# Edits to a helical minibinder against clostridial RimM

A leucine one residue from the C-terminus of RimM, a ribosome maturation factor from Clostridia, lay on a loop within reach of both helices of a 64-residue minibinder. Around it, the site combined hydrophobic strand and loop residues with several acidic side chains. All structures and effects on binding described here were estimates from a structure prediction model, and none was measured.

Target sequence: MAEKLITIGEIIRHQGNKGEVRVKPLTDFIERFEMLDRVYLVKNRIKKEVYLEDVWYHKQFVILKFEGFDGISEAIDHKGYLIQIAEEEKVELAEDDYYVDEIIGIEVYTKNGEYLGTLQEVLETGANDVYIVNNDGEELLLPAIKDVILNVDLSEQKMVVKLLPGLR

Starting binder: QNYYYRLLRILKKQFKNAKKILKQLKKNADSSEENKEKYKIQKKFVKLLFNQRLFVYKLYKASQ

Here is the predicted structure of the unmutated complex.
């Protein structure tokens, strides 16, 4: 099945002499460039796969460094190329058999017994809900997925979670 | 308004932390099946965090 690509920017010129390119963003969420690993550079009939090494911002422009772009010649050669990405895949939903009203206010702990706070809000994203846990004004955002939400005890009003690397 | 901005800051930190760990796992991914699986799980998790940032960003824009 052919992968649908969306355009997120255009290379308008080189930046410096070490292979960096200046990009005009064509997306309203400019921080999207921070999340990218692989993109496609597209012009006319040419489509090439490249990997990002680094991203900066300068005013309304994004500065990108690609692997293999080590000098000004490569950056200049790509003036006018569009930067395209595949549409983002949804992560599969965790199954959820309880109503939000029943879990608001539930106390949240790690498997080792560390208190993380109380569940204040559930953001329903259409893919994976976000549980917003608050402990004295400090918020912790947890994805409602099986790898994170280990157990919910409605009678004890206690939720046990696993903090995947990066959640905290 | 500033509520969603605060959530975006938290998600950005989570994303950066998770991506740093993903880079570390990539270095050792081929050393064992266990390390390869850790890398695959972390990669999916980084994508999930990106989608959450995008969703909350849309809420932030709508609240302005």
């Amino acid at each position: 099945m052919a992968e649908k690509l969306i355009t997120i920017g255009e290379i308008i010129r080189h930046q410096g002499n070490k292979g960096e390119v200046r990009v005009k963003p064509l997306t309203d969420f400019i921080e999207r460039f921070e999340m990218l690993d692989r993109v496609y550079l597209v012009k006319n009939r040419i489509k090439k796969e490249v990997y990002l090494e680094d991203v900066w911002y300068h005013k309304q422009f994004v500065i990108l460094k690609f692997e293999g772009f080590d000098g000004i010649s490569e950056a200049i050669d790509h003036k006018g190329y569009l930067i395209q990405i595949a549409e983002e895949e949804k992560v599969e939903l965790a199954e959820d058999d309880y109503y939000v009203d029943e879990i608001i206010g539930i106390e949240v702990y790690t498997k080792n017994g560390e208190y993380l706070g109380t569940l204040q809000e559930v953001l329903e994203t259409g893919a994976n809900d976000v549980y917003i846990v608050n402990n004295d004004g400090e918020e912790l955002l947890l994805p409602a997925i099986k790898d994170v939400i280990l157990n919910v005890d409605l009678s004890e009003q206690k939720m046990v979670v696993k903090l995947l690397p990066g959640l905290r | 308004q500033n509520y969603y901005y605060r959530l975006l800051r938290i998600l950005k930190k989570q994303f950066k932390n998770a991506k740093k760990i993903l880079k570390q796992l990539k270095k050792n991914a081929d050393s064992s099946e266990e390390n390869k699986e850790k890398y695959k799980i972390q990669k999916k998790f980084v994508k999930l965090l990106f989608n959450q940032r995008l969703f909350v960003y849309k809420l932030y824009k709508a609240s302005q």

Binder helix 1 initially lay against the target's strand residues I132, E139 and L141 and reached that leucine, L167. Helix 2 ran from target L164 and P165, past P143, to F29 and M35. Edits always refer to binder positions, and each mutant was made from, and compared with, the best design so far.

## 1. K19Y

K19Y left predicted binding about the same and was not kept. In helix 1, the lysine had hydrogen-bonded to the backbone of target E34. Tyrosine also hydrogen-bonded to E34 and laid its ring against E34 and M35. Elsewhere, binder K43 gained a salt bridge to target D37 while binder R53 lost one to E34, so the changes may have cancelled.

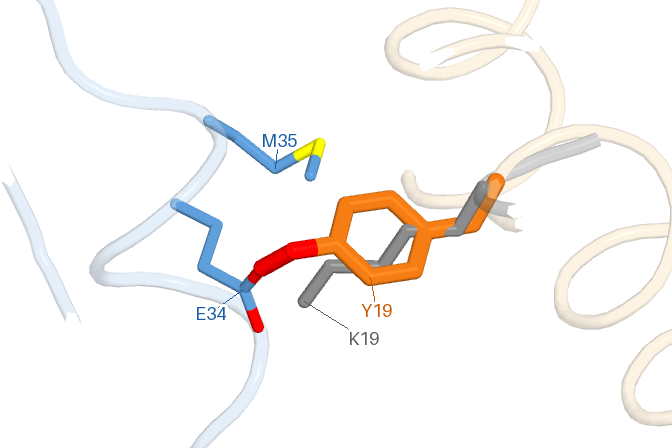
K19Y beside target E34 and M35, with the old binder laid onto the new pose, the old side chain gray, the new one orange and target residues blue. Here and below, any dashes link polar atoms that lie close in one sampled model; a bond that most other predictions lack is treated as absent in the text.

## 2. L48D

L48D was predicted to weaken binding and was discarded. This helix 2 leucine had nestled among target V91, N128, P143 and I145, and with aspartate the model could not place the binder reliably. A carboxylate is costly to strip of water, and this mostly nonpolar patch probably offered it little in return.

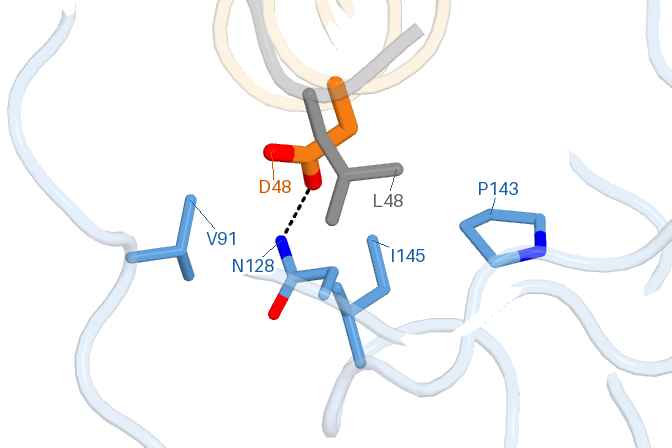
L48D with target V91, N128, P143 and I145.

## 3. K12F + N17Q

K12F + N17Q scored level with the starting design, which remained in place. Both positions lay in helix 1. K12 had only grazed target E34, and phenylalanine found no consistent partner. Glutamine kept the asparagine's contact with target G166 and added hydrogen bonds to the backbone of G166 and R168. Against that, the salt bridge from binder R53 to target E34 was lost.

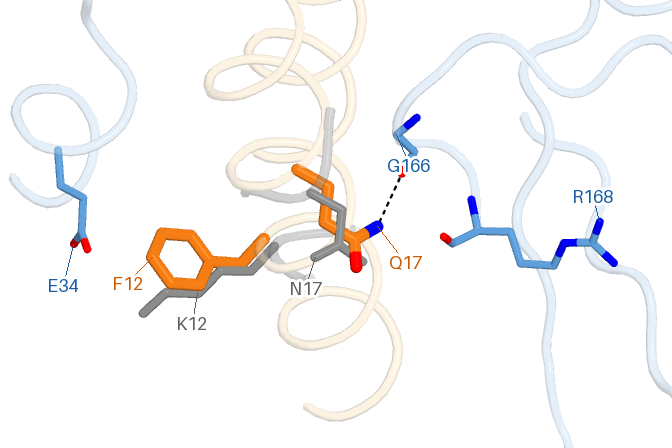
N17Q and K12F with target E34, G166 and R168.

## 4. F45L

F45L gave a predicted gain and became the best design so far. Leucine rested against target L164 and L167, as phenylalanine had, but its neighbors in helix 2 changed partners. Binder I41 now touched target D147 and L164, and binder K44 formed a salt bridge with D147, although contacts with target V91 and E88 were lost. The smaller, still hydrophobic side chain may have let this part of the helix settle closer.

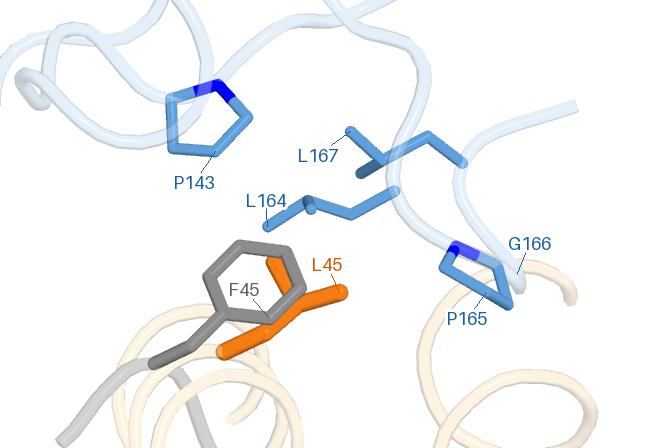
F45L with target P143 and L164 to L167.

## 5. Q52L

Q52L made no appreciable difference in silico and was set aside. Both side chains lay against target V130 from helix 2. Leucine would ordinarily suit a valine neighbor better than an amide would, but it reached no new partner here. Binder R53 gained contact with target M35, while binder K19 lost its hydrogen bond to target E34.

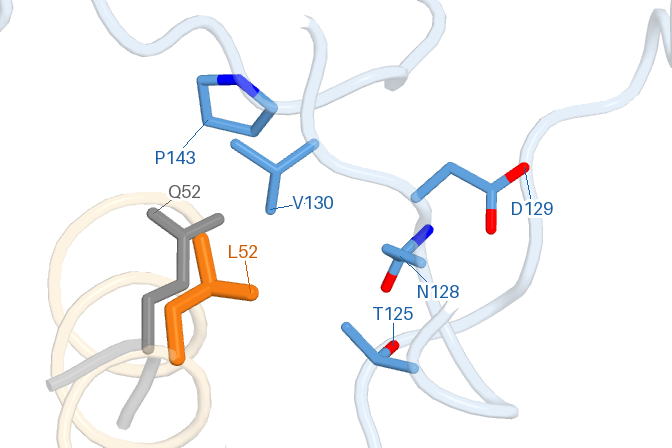
Q52L with target T125, N128, D129, V130 and P143.

## 6. K47G + L48T

By the model, K47G + L48T was about as likely to bind as the best design so far, and it was not adopted. Glycine all but gave up the lysine's contact with target M35, and threonine kept target N128 but lost P143 and I145. Binder Q52 gained a hydrogen bond to the N128 backbone, while the bridge from binder K44 to target D147 disappeared. The tolerance of threonine, at least in this pair, suggested that aspartate's problem at position 48 had been charge more than size.

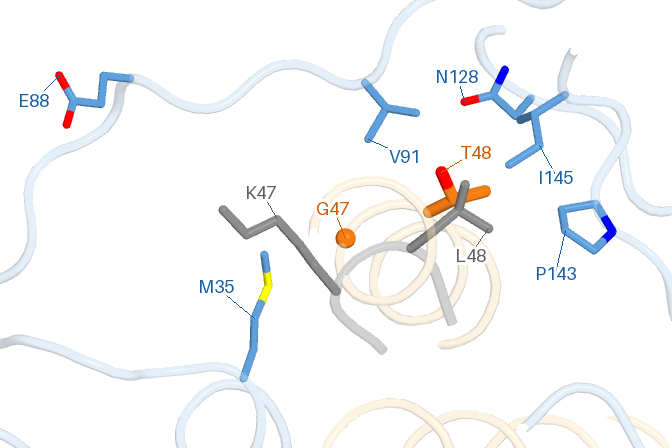
L48T and K47G with target M35, E88, V91, N128, P143 and I145.

## 7. Y57W

Y57W was neutral for predicted binding, so tyrosine stayed. Late in helix 2, it had touched target F29 and hydrogen-bonded to the backbone of D28. Tryptophan lay against both residues without that bond, apparently an even exchange of a polar contact for a broader ring.

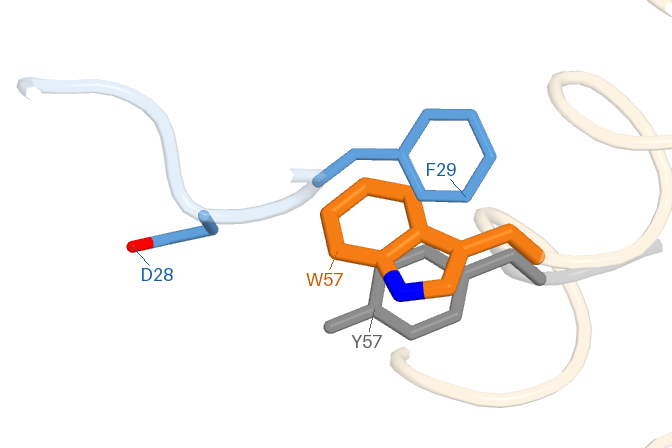
Y57W with target D28 and F29.

## 8. K43L + L48M + L49W

K43L + L48M + L49W scored far below the best design so far and was dropped. No dependable pose emerged. Previously, K43 had formed a salt bridge with target D37, L48 had met target N128, P143 and I145, and L49 had touched target L167. Crowding by the bulky tryptophan was a plausible cause, but its effect could not be separated from the lost charge or the methionine.

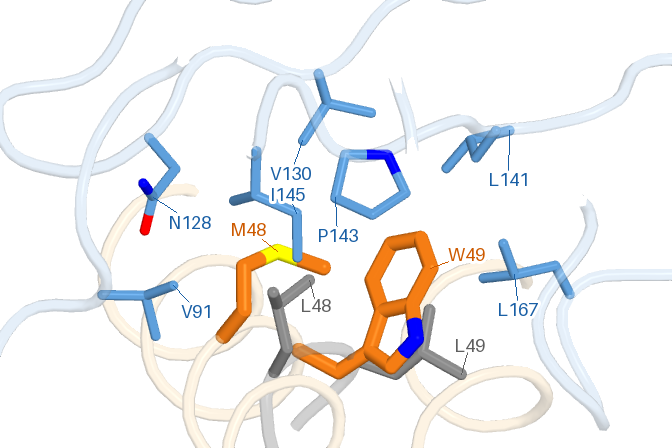
L48M and L49W with target V91, N128, V130, L141, P143, I145 and L167.

## 9. Q14L

Q14L caused a large predicted loss and was rejected. From helix 1, the glutamine had hydrogen-bonded to the backbone of both target L141 and L167, while also lying against L167. With leucine, the binder's placement became uncertain. Although both partners were hydrophobic residues, their backbone groups probably needed the amide, which tied a target strand to the C-terminal loop in a way leucine could not.

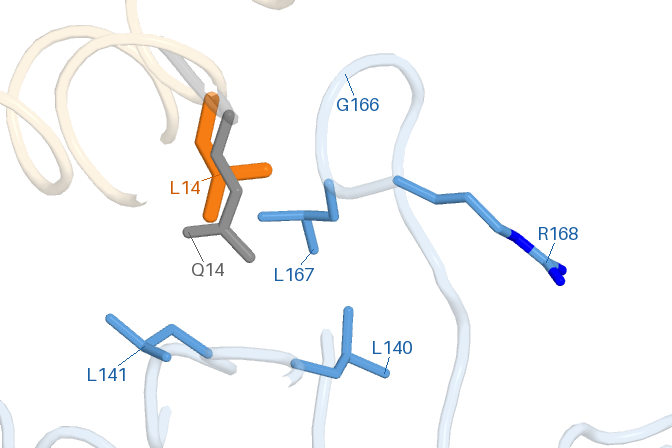
Q14L with target L140, L141, G166, L167 and R168.

## 10. L7W + K19Y + Q52L

L7W + K19Y + Q52L outperformed the best design so far in silico, and all three edits were carried forward. In helix 1, tryptophan kept the leucine's contacts with target I132 and L141, extended to E121 and L123, and hydrogen-bonded to E139. Y19 met target E34 through packing and a hydrogen bond, and L52 added target P143 to its contact with V130. Binder L48 and F55 reached target V91 and L123, respectively, while binder Y3 lost target E121.

An indole, with its wide nonpolar face and NH donor, seemed well suited to a hydrophobic patch edged by glutamates. K19Y and Q52L had each been neutral alone, which pointed toward L7W, but it was never tested singly and the edits may have cooperated.

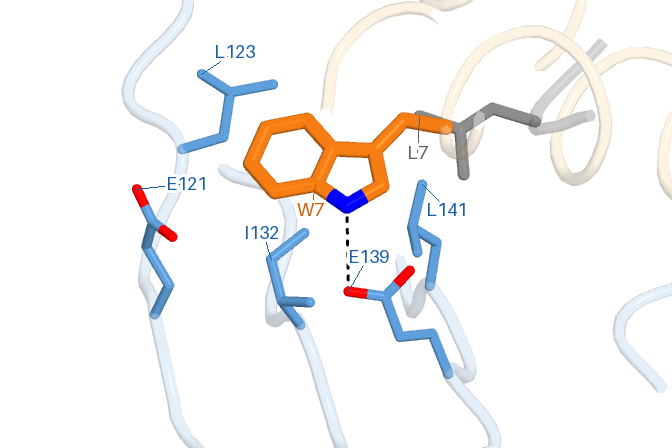
L7W with target E121, L123, I132, E139 and L141.

## 11. F50Y + N51I + V56Y

F50Y + N51I + V56Y was predicted to weaken binding sharply and went no further. Tyrosine at 50 kept target F29 and R32 and hydrogen-bonded to R32, but lost the phenylalanine's contact with M35. Isoleucine gave up the asparagine's contact with target E88, only brushing E89 and K90. Y56 pressed against target L123, which valine had scarcely reached, while binder F55 lost that same partner. Disturbed hydrophobic packing along helix 2 may have been responsible, though no edit was isolated.

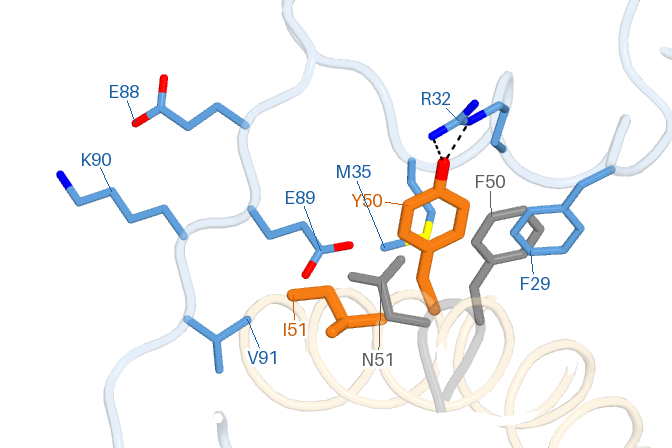
F50Y and N51I with target F29, R32, M35 and E88 to V91.

## 12. I10V

I10V underperformed in silico, and isoleucine was retained. It had spanned target E139 and L141 from helix 1, whereas valine reached only L141. The one carbon removed probably mattered for covering this strand.

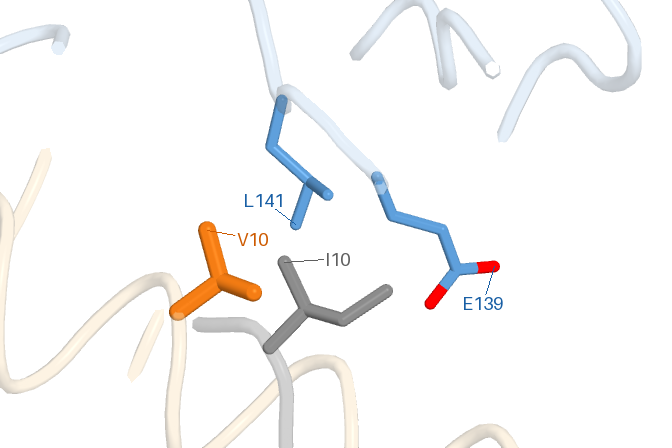
I10V with target E139 and L141.

## 13. Y3K + N51Y

Y3K + N51Y was predicted to strengthen binding and became the best design so far. Y3, at the start of helix 1, no longer had a stable partner, whereas lysine lay along target E121 and formed a salt bridge with it. In helix 2, Y51 lost the asparagine's contact with target E88 and merely skimmed E89. The new charge pair was the more evident explanation, but neither edit was tested alone.

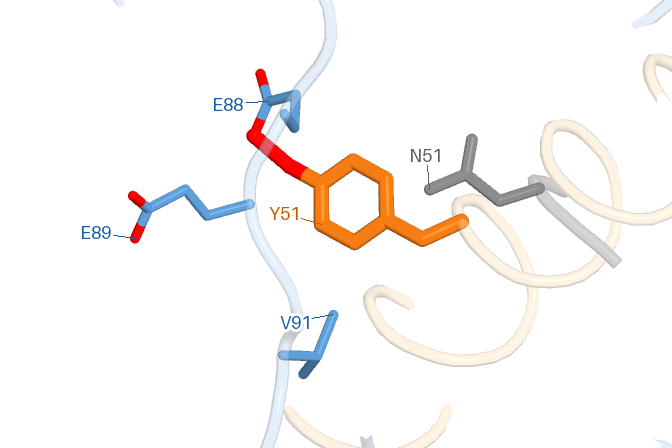
N51Y with target E88, E89 and V91.

## 14. L54N

L54N scored above the best design so far and replaced it. The contacts of this helix 2 position did not explain the gain, since leucine had only grazed target R32 and asparagine only grazed F29. Elsewhere, binder K26 formed a salt bridge with target D54 and binder Y51 met target A127, while binder F15 lost target E31. A small shift in pose may have contributed.

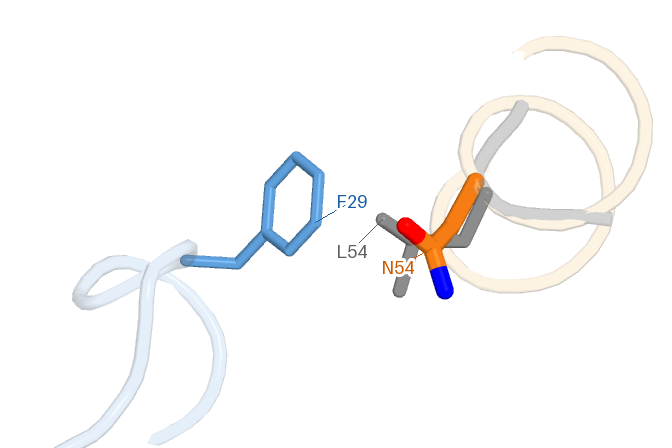
L54N near target F29, with the old binder laid onto the new pose.

## 15. Q42F

Q42F made the design less likely to bind, by the model, and was not kept. Phenylalanine preserved contact with target P165 but could not reproduce the glutamine's hydrogen bond to its backbone. Binder I41 also lost target D147 and L164, and binder L45 lost target L167, despite new contacts with target E31 and F29. The amide probably helped hold helix 2 against the C-terminal loop.

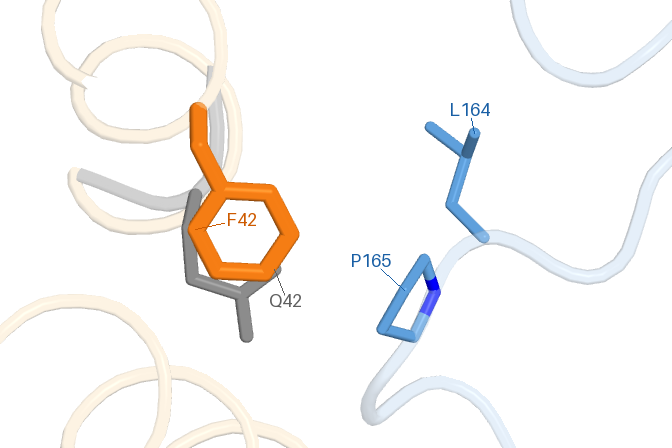
Q42F with target L164 and P165.

## 16. Y51F

Y51F brought neither a predicted gain nor a loss, so tyrosine remained. Phenylalanine kept the contact with target A127 and added T125, while binder L48 lost target V91. The hydroxyl thus appeared dispensable against this loop.

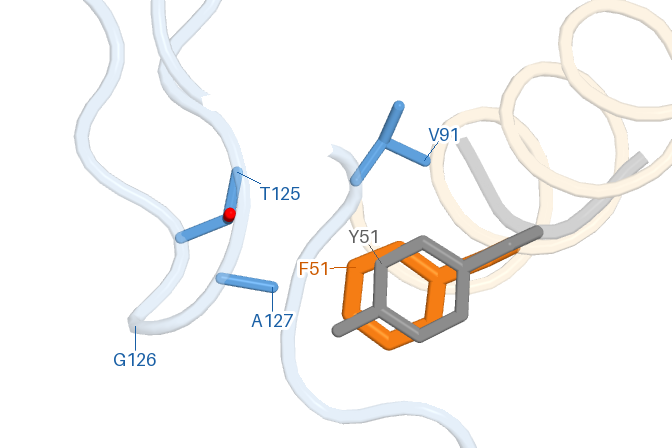
Y51F with target V91, T125, G126 and A127.

## 17. L45A + L49V

L45A + L49V fell far below the best design so far in silico and was discarded. L45 had covered target L164 and L167, and L49 had also met L167, but the shorter side chains hardly reached them. New contacts with target G166 and V91 did not compensate. The pair probably left the target's leucines underpacked, although the share of each edit was unknown.

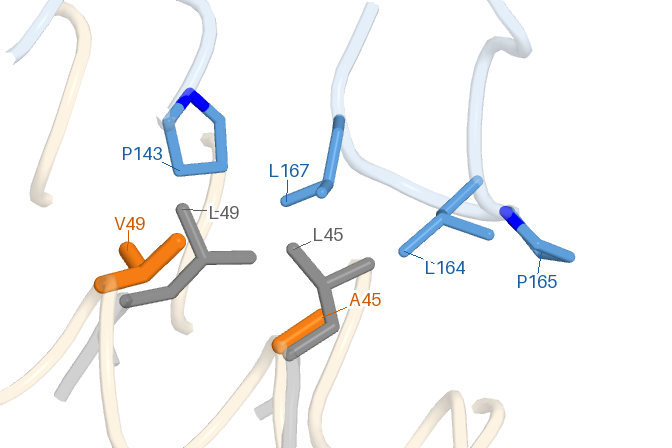
L45A and L49V with target P143, L164, P165 and L167.

## 18. K44N

K44N left predicted binding essentially unchanged and was not adopted. The lysine's salt bridge to target D147 gave way to contact between asparagine and target V91. Binder K26 and K43 also lost their bridges, to target D54 and D37, while new contacts formed with target E31, E34 and M35. These charge pairs therefore seemed replaceable.

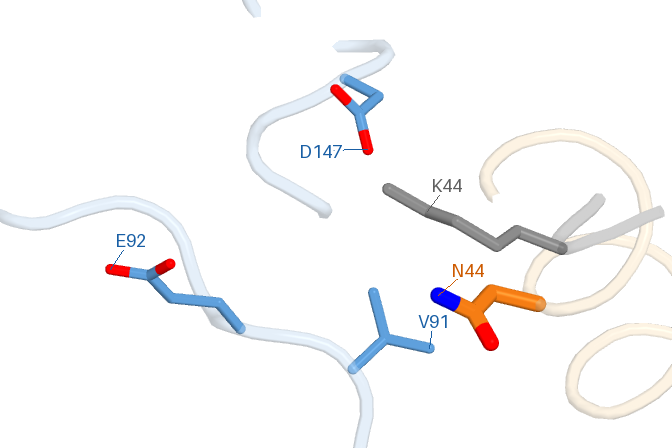
K44N with target V91, E92 and D147.

## Final design

The best design overall was mutant 14, which carried Y3K + L7W + K19Y + F45L + N51Y + Q52L + L54N. It scored far above the starting binder, and its interface was predicted with confidence.

Final binder: QNKYYRWLRILKKQFKNAYKILKQLKKNADSSEENKEKYKIQKKLVKLLFYLRNFVYKLYKASQ

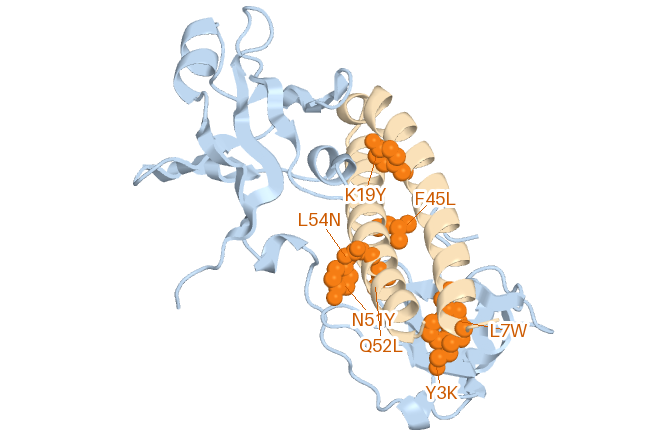
The final complex, with the target pale blue, the binder pale orange and side chains that differ from the start as orange spheres.

## What the predictions favored

The predictions favored a binder that held the target's C-terminal loop with both amides and hydrophobic side chains. Glutamines at binder positions 14 and 42 bonded to the target backbone, and replacing either with a nonpolar residue was unfavorable, especially at 14. Leucines at 45 and 49 covered target L164 and L167. Leucine was preferred to phenylalanine at 45, but shortening both leucines was heavily penalized, as was a combination that put tryptophan at 49.

Over target L141 and its neighbors, the model preferred isoleucine to valine at binder position 10, and tryptophan at 7 belonged to a favorable combination. Position 48 suited an uncharged side chain, with aspartate to be avoided. Binder F50, L52 and F55 completed the hydrophobic face in the best model, and either tyrosine or phenylalanine served at 51.

At the margins, asparagine was favored over leucine at binder position 54, and lysine at 3, facing target E121, was part of a predicted gain. Several other salt bridges could be exchanged for new contacts at no predicted cost, so the backbone hydrogen bonds and close packing around target L141 and L167 appeared to deserve priority.